How does a small helical protein grip a surface made of exposed loops and strand edges, where charged side chains mingle with prolines and aromatic rings? Water already suits the polar groups well, so a binder has to offer them good partners while covering the greasy patches in between. That is the problem posed by this site on a cupin domain-containing protein from Pseudomonadota.

The target sequence: MFNFFDINSIVSQFPDEAESTIVDVYLTDEPSASSRIFRVYYPIPRHYHETCEEHLYLLTGKVAFAIEDEAPRVLTAGQLVTFERNTVHAITEILESPAIFFTVDAPRRVPTDVVYVNPDDEKIRPFVTHLEATKGQRVAAGN

The starting design, a 64-residue minibinder: SEEEERRRSIREAKEALEIAKKAGVFPPLMEDLEAFYEKMKKADAEDAEWILRKIQVALKENGL

All the structures and binding outcomes here come from computation, not measurement. Each design is compared with the parent sequence, the best one up to that point, and edits always refer to the binder.

Binder Asn62, at the end of the third helix, hydrogen bonds to the backbone of target His130 and Glu132. Does Asn62Met reduce the predicted hold on the target? Yes, drastically. Methionine rests against target Leu131, but the hydrogen bonds are gone, and binder Phe26 loses touch with target His130. A greasy contact seems a poor substitute for an amide that satisfies exposed backbone.

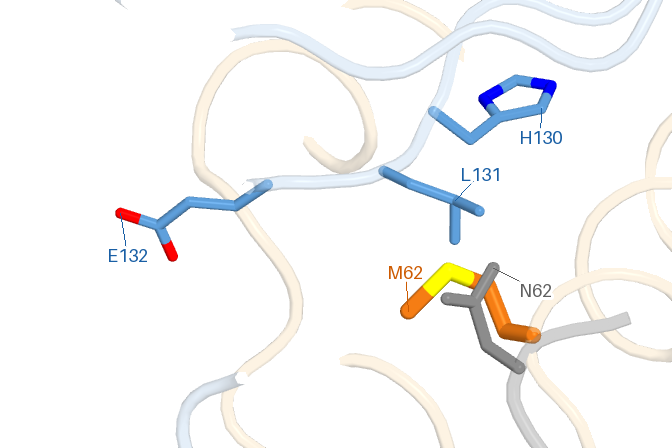
Asn62Met beside target His130, Leu131 and Glu132, with the old side chain in gray, the new one in orange and target residues in blue. Each close-up shows one of several predicted models, with close polar atoms joined by dashes; the discussion ignores those that don't recur across predictions.

Asn62His puts a polar ring in place of the same backbone-bonding amide. Is predicted binding better, or not? Not better, and in fact far worse. Histidine has no reliable modelled placement. It can form hydrogen bonds, so its failure suggests that asparagine's size and geometry matter as well as its polarity.

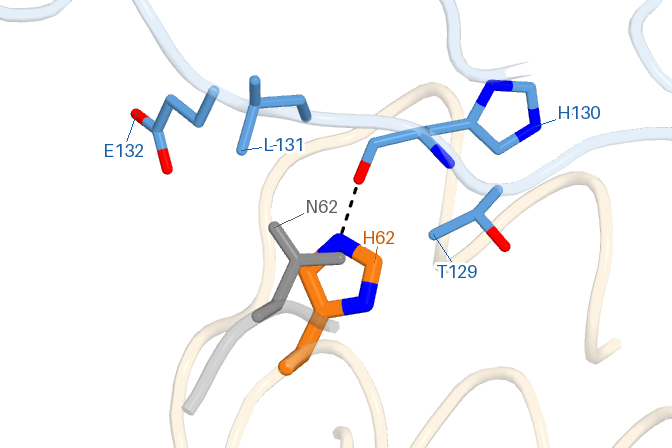
Asn62His near target Thr129, His130, Leu131 and Glu132.

Also on the third helix, binder Trp50 spreads across target Glu122, Lys123, Arg125 and Pro126. With Trp50Tyr, is the binder predicted to become less sticky? Yes, less sticky. Tyrosine hydrogen bonds to the Glu122 backbone and still touches Lys123, but gives up Arg125 and Pro126. The salt bridges from binder Asp47 to target Lys123 and binder Lys60 to target Glu19 also vanish. The smaller ring probably covers too little of this patch.

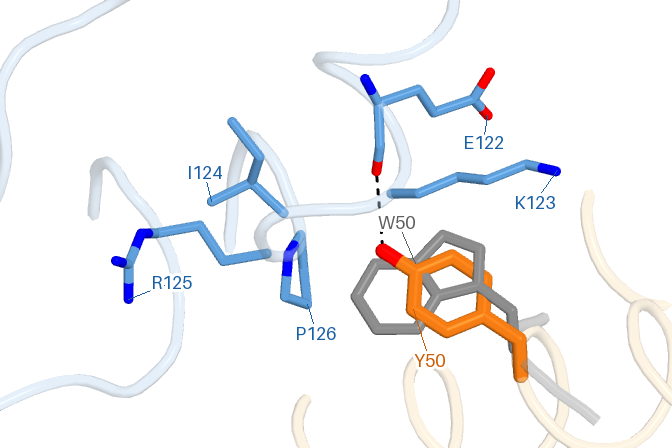
Trp50Tyr against the target stretch from Glu122 to Pro126.

One helical turn along, binder Arg53 forms a salt bridge with target Glu19. If the binder carried Arg53Tyr, would its predicted binding get stronger? Yes, it would, and this design becomes the parent sequence. Tyrosine hydrogen bonds to Glu19 and also leans on target Pro126. Aromatic rings sit well against proline, so the gain likely comes from adding that contact while keeping a polar link.

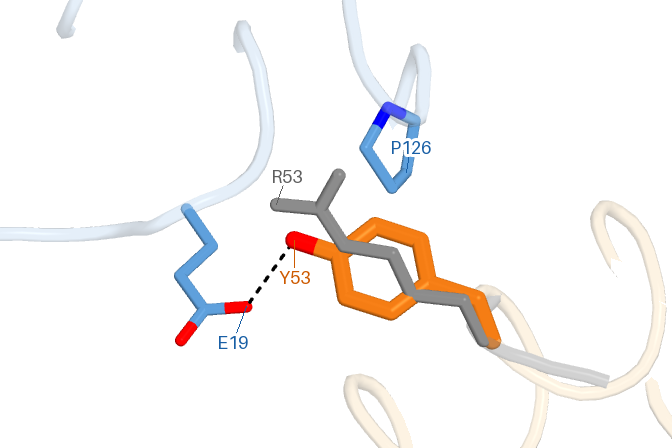
Arg53Tyr with target Glu19 and Pro126.

Binder Trp50 now hydrogen bonds to target Glu122 and covers Lys123, Arg125 and Pro126, while binder Tyr53 spans target Glu19 and Pro126. Do Trp50Leu and Tyr53Ala together reduce the modelled hold? Yes, severely. Neither replacement can be placed with confidence. Removing both rings presumably strips away much of the contact surface, though the blame cannot be divided between the edits.

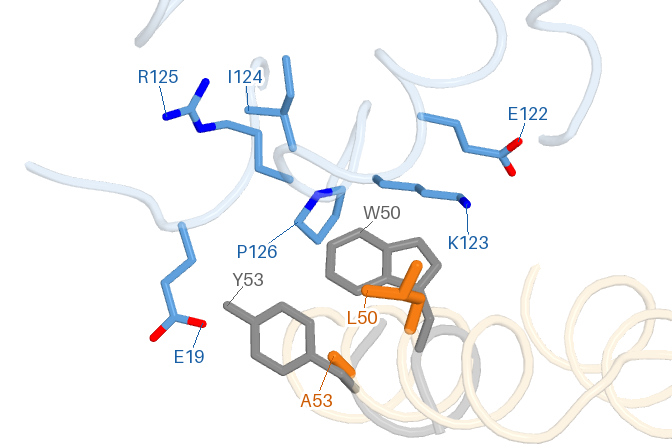
Trp50Leu and Tyr53Ala with target Glu19 and Glu122 through Pro126.

Binder Glu61, late in the third helix, lies against target Thr129. Is computed binding better after Glu61Asp, or not? No, it is much worse. Aspartate keeps that contact and even hydrogen bonds to Thr129, but binder Asn62 loses its bond to the backbone of target Glu132. The shorter side chain may pull its neighbor out of position.

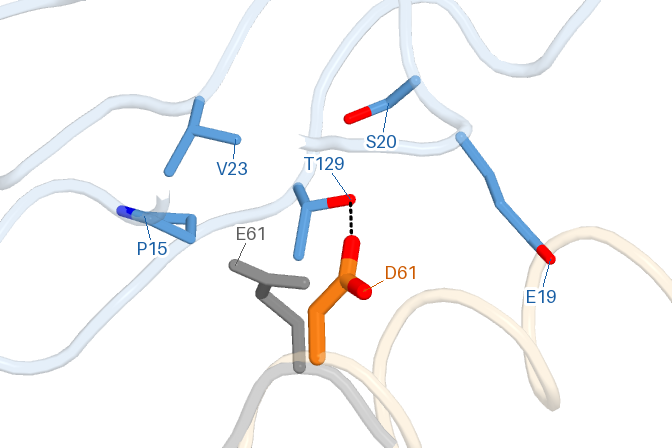
Glu61Asp among target Pro15, Glu19, Ser20, Val23 and Thr129.

Binder Leu29, in the second helix, presses against target His130, and binder Ala58, in the third, only grazes target Thr129. With Leu29Ser and Ala58Glu, is the binder expected to be less sticky? Yes, far less. The model gives no trustworthy arrangement for either new residue. Losing a hydrophobic side chain and introducing a charge could each hurt, and this design cannot separate the two.

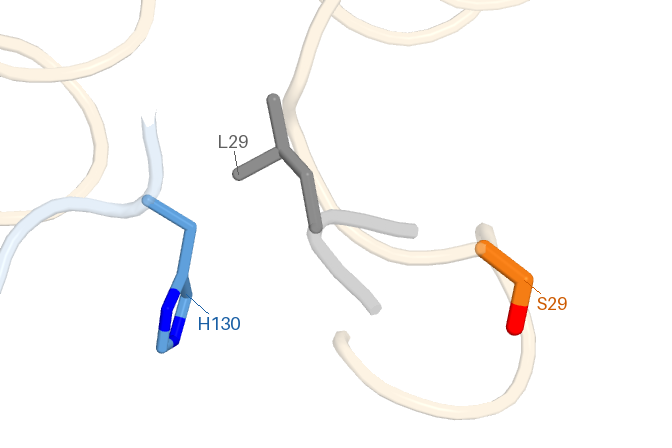
Leu29Ser near target His130, with the variant laid onto the earlier design's pose.

Back at binder Glu61 and its contact with target Thr129, would Glu61Pro strengthen predicted binding? No, it would weaken it greatly. Proline still touches Thr129, and binder Val57 gains contact with target Pro126, but binder Asn62 again loses its bond to the target's Glu132 backbone. Both aspartate and proline favor helices less than glutamate does, so each may distort the turn that presents Asn62.

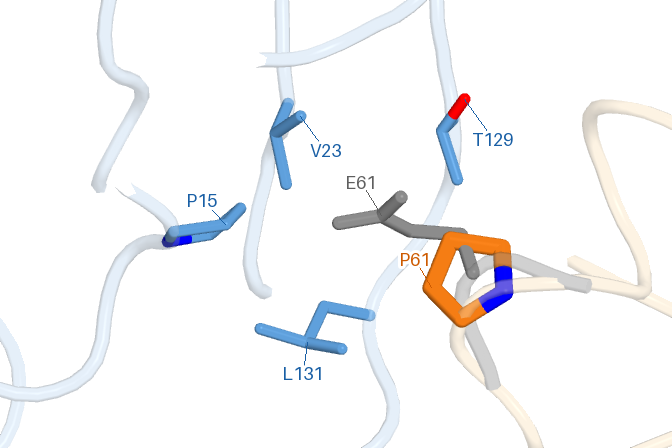
Glu61Pro with target Pro15, Val23, Thr129 and Leu131.

Leu29Asn swaps the binder leucine touching target His130 for a polar residue of similar size. Does it loosen the predicted hold? Yes, by a wide margin. The asparagine's position is too uncertain to assign contacts. With size roughly preserved, the loss suggests that this spot needs hydrophobic character.

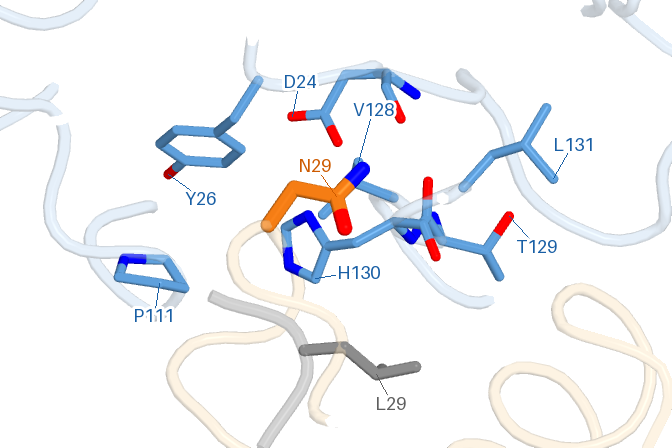
Leu29Asn laid onto the earlier design's pose, among target Asp24, Tyr26, Pro111 and Val128 through Leu131.

In the loop before the second helix, binder Phe26 lies along target His130, Leu131 and Glu132. Is modelled binding better after Phe26Ile, or not? Not better, but about the same, so the parent sequence stays. Isoleucine gives up His130 and Leu131, still touches Glu132, and hydrogen bonds to it through its own backbone. That bond may offset some of the lost surface.

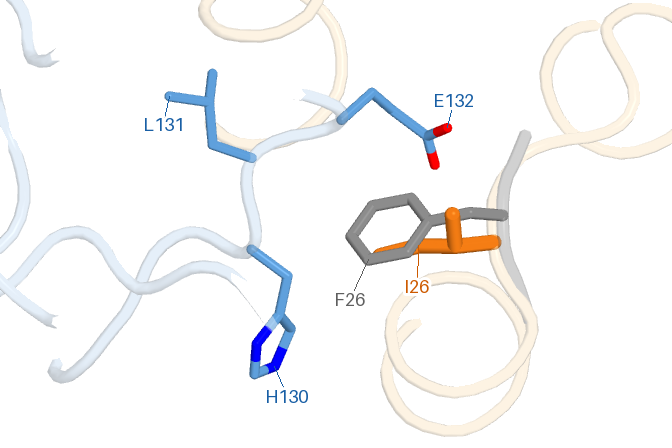
Phe26Ile beside target His130, Leu131 and Glu132.

Binder Asp32, in the second helix, touches target Pro111 and His130 and hydrogen bonds to the histidine. Does Asp32Pro make the binder less sticky in the prediction? No, it is about equally sticky, and the edit is not kept. Proline retains only the Pro111 contact. Apparently the aspartate's hydrogen bond adds little overall, perhaps because a charge tucked into an interface must shed its water.

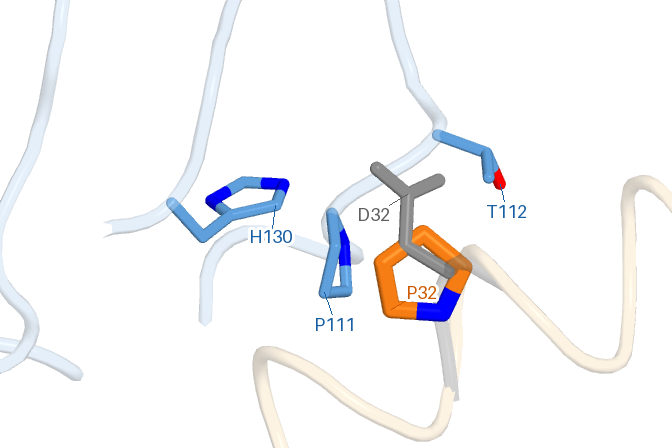
Asp32Pro with target Pro111, Thr112 and His130.

Binder Tyr53 hydrogen bonds to target Glu19 and rests on Pro126. If the binder carried Tyr53Met, would binding be expected to strengthen? No, it would weaken instead. Methionine keeps the Pro126 contact but offers Glu19 no hydrogen bond. Arginine served only the glutamate and methionine serves only the proline, so tyrosine's advantage seems to lie in serving both.

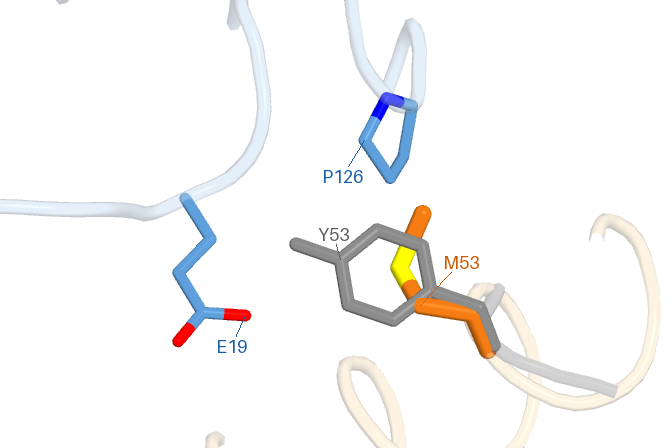
Tyr53Met with target Glu19 and Pro126.

Neither binder Glu12, in the first helix, nor binder Pro27, at the start of the second, makes steady contact with the target. Do Glu12Lys and Pro27Ser together reduce the predicted hold? No, the hold becomes firmer, and both edits enter the parent sequence. The new residues make no lasting target contact either, but binder Phe26 now reaches the target's Tyr26, and binder Glu61 reaches target Pro15. The effect looks indirect, perhaps through loop shape or overall charge, and neither edit can claim it alone.

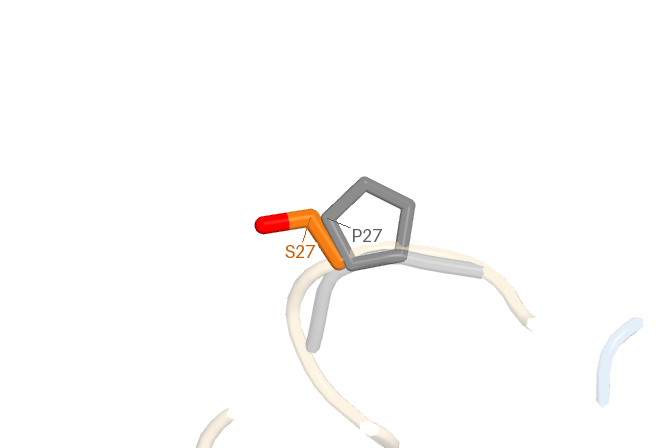
Pro27Ser, with no target residue close enough to be drawn.

Leu29Gly removes the binder side chain that meets target His130 altogether. Is predicted binding better, or not? It is far worse, and the model cannot settle on a placement. Glycine provides no hydrophobic surface and tends to loosen helices. Like the serine and asparagine designs, this suggests that leucine is needed here, whether for touching the target or for supporting the binder's own fold.

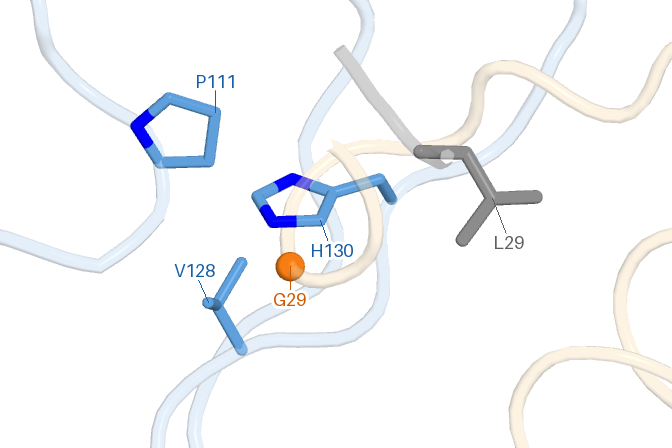
Leu29Gly laid onto the earlier design's pose, near target Pro111, Val128 and His130.

Binder Phe26 now touches the target's Tyr26, His130, Leu131 and Glu132. With Phe26Leu, is the binder predicted to be less sticky? Yes, much less. Leucine is left with just a hydrogen bond from its backbone to Glu132, and the binder shifts on the target. Losing the ring may matter more now that it reaches the target's tyrosine. Isoleucine was tolerated in an earlier parent sequence, though, and the contacts do not fully explain the difference.

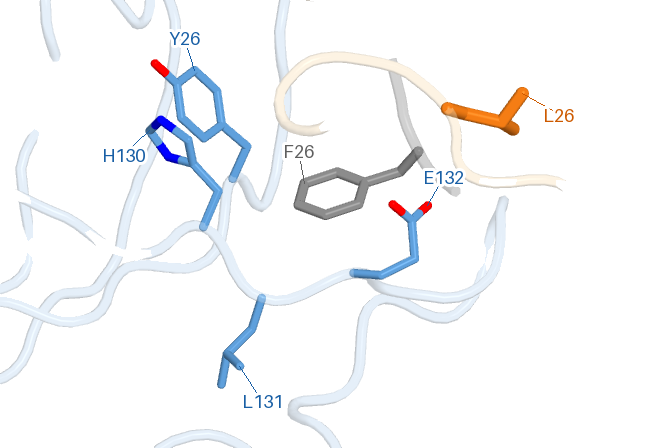
Phe26Leu with target Tyr26, His130, Leu131 and Glu132.

Binder Ala58 only brushes target Thr129. Would Ala58Leu make the computed binding stronger? No, it would be weaker. Leucine makes fuller contact with Thr129, and binder Val57 meets target Pro126. However, binder Phe26 leaves target Tyr26, binder Glu61 leaves target Pro15, and binder Tyr53 loses its hydrogen bond to target Glu19. The extra bulk probably acts as a wedge.

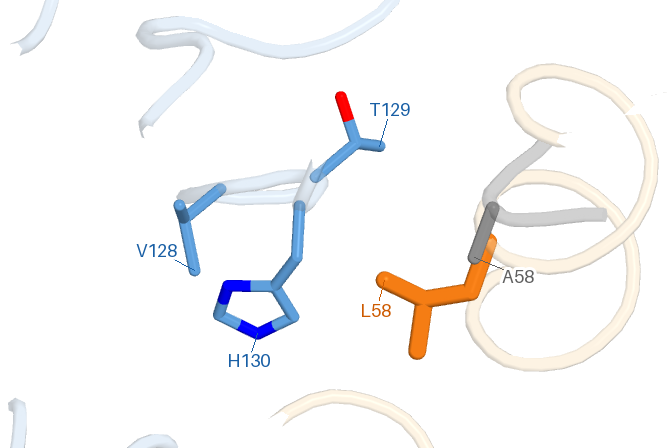
Ala58Leu against target Val128, Thr129 and His130.

Ala58Ser adds a hydroxyl to that same binder alanine at the edge of target Thr129. Does it reduce the predicted hold? No, the hold is essentially unaffected, and the parent sequence keeps alanine. Serine skims Thr129 just as lightly, which fits a position where a small side chain is enough.

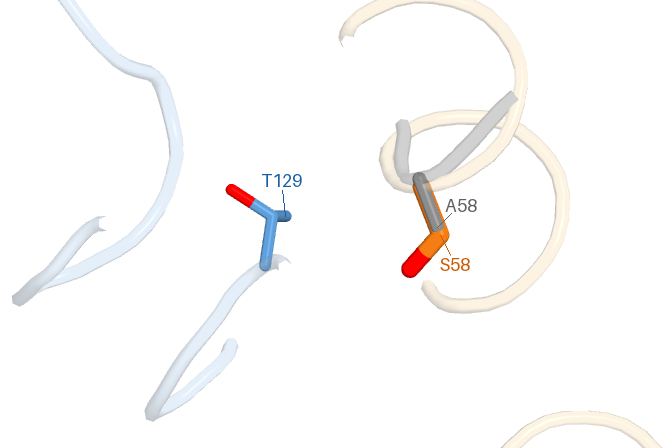
Ala58Ser beside target Thr129.

Binder Asp32 still touches target Pro111 and hydrogen bonds to His130. Is predicted binding better after Asp32Gln, or not? Better, yes, and the edit is kept. Glutamine lies against target Thr112 and His130 without the hydrogen bond. Binder Phe36 gains target Thr112, binder Val57 gains target Pro126, and binder Glu46 forms a salt bridge with target Lys123. Meanwhile, binder Leu29 drops its contact with target His130, as does binder Glu61 with target Pro15. Proline also removed the charge without any gain, so glutamine's reach and its preference for helices may be what help.

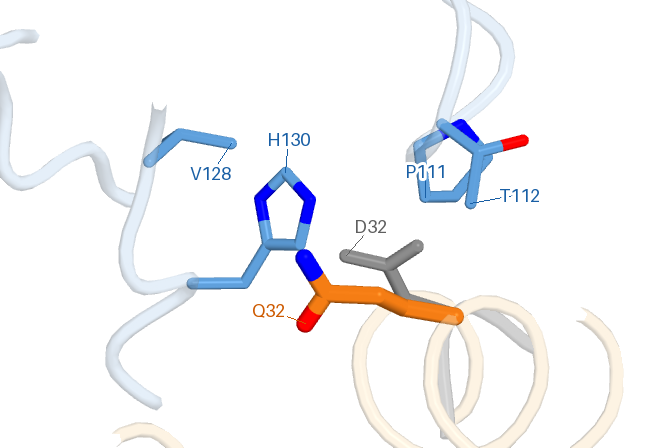
Asp32Gln with target Pro111, Thr112, Val128 and His130.

That design is the best overall, carrying Glu12Lys, Pro27Ser, Asp32Gln and Arg53Tyr. It is predicted to bind far better than the starting design, and its interface is modelled with confidence.

The final sequence: SEEEERRRSIRKAKEALEIAKKAGVFSPLMEQLEAFYEKMKKADAEDAEWILYKIQVALKENGL

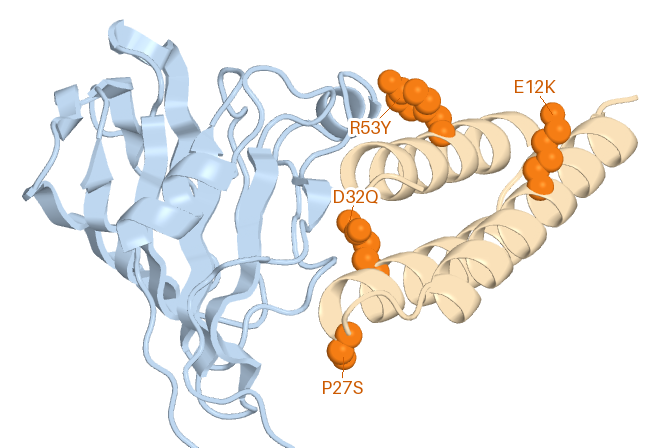
The whole final complex, with the target in pale blue, the binder in pale orange and the side chains that differ from the start as orange spheres.

So what does this target want from a binder? The predictions favor broad aromatic side chains around the target's Pro126: tryptophan at binder position 50, and at 53 a tyrosine that can also hydrogen bond to target Glu19. Along the target's His130 to Glu132 stretch, they favor asparagine at 62 to satisfy the backbone, glutamate at 61 beside it, phenylalanine at 26 and a long, neutral glutamine at 32. Leucine is favored at 29, although it no longer touches His130 in the final model, and 58 is best kept small. Lys12 and Ser27 are supported only as a pair.

Salt bridges complete the modelled interface, linking binder Glu31 to target Arg108, binder Glu46 and Asp47 to target Lys123, binder Lys54 to target Glu122, and binder Lys60 to target Glu19, though no edit tests these directly. The predictions disfavor smaller residues at 50, polar residues or glycine at 29, leucine at 26, bulk at 58, and edits at 61 or 62 that cost the asparagine its hydrogen bonds to the target's backbone.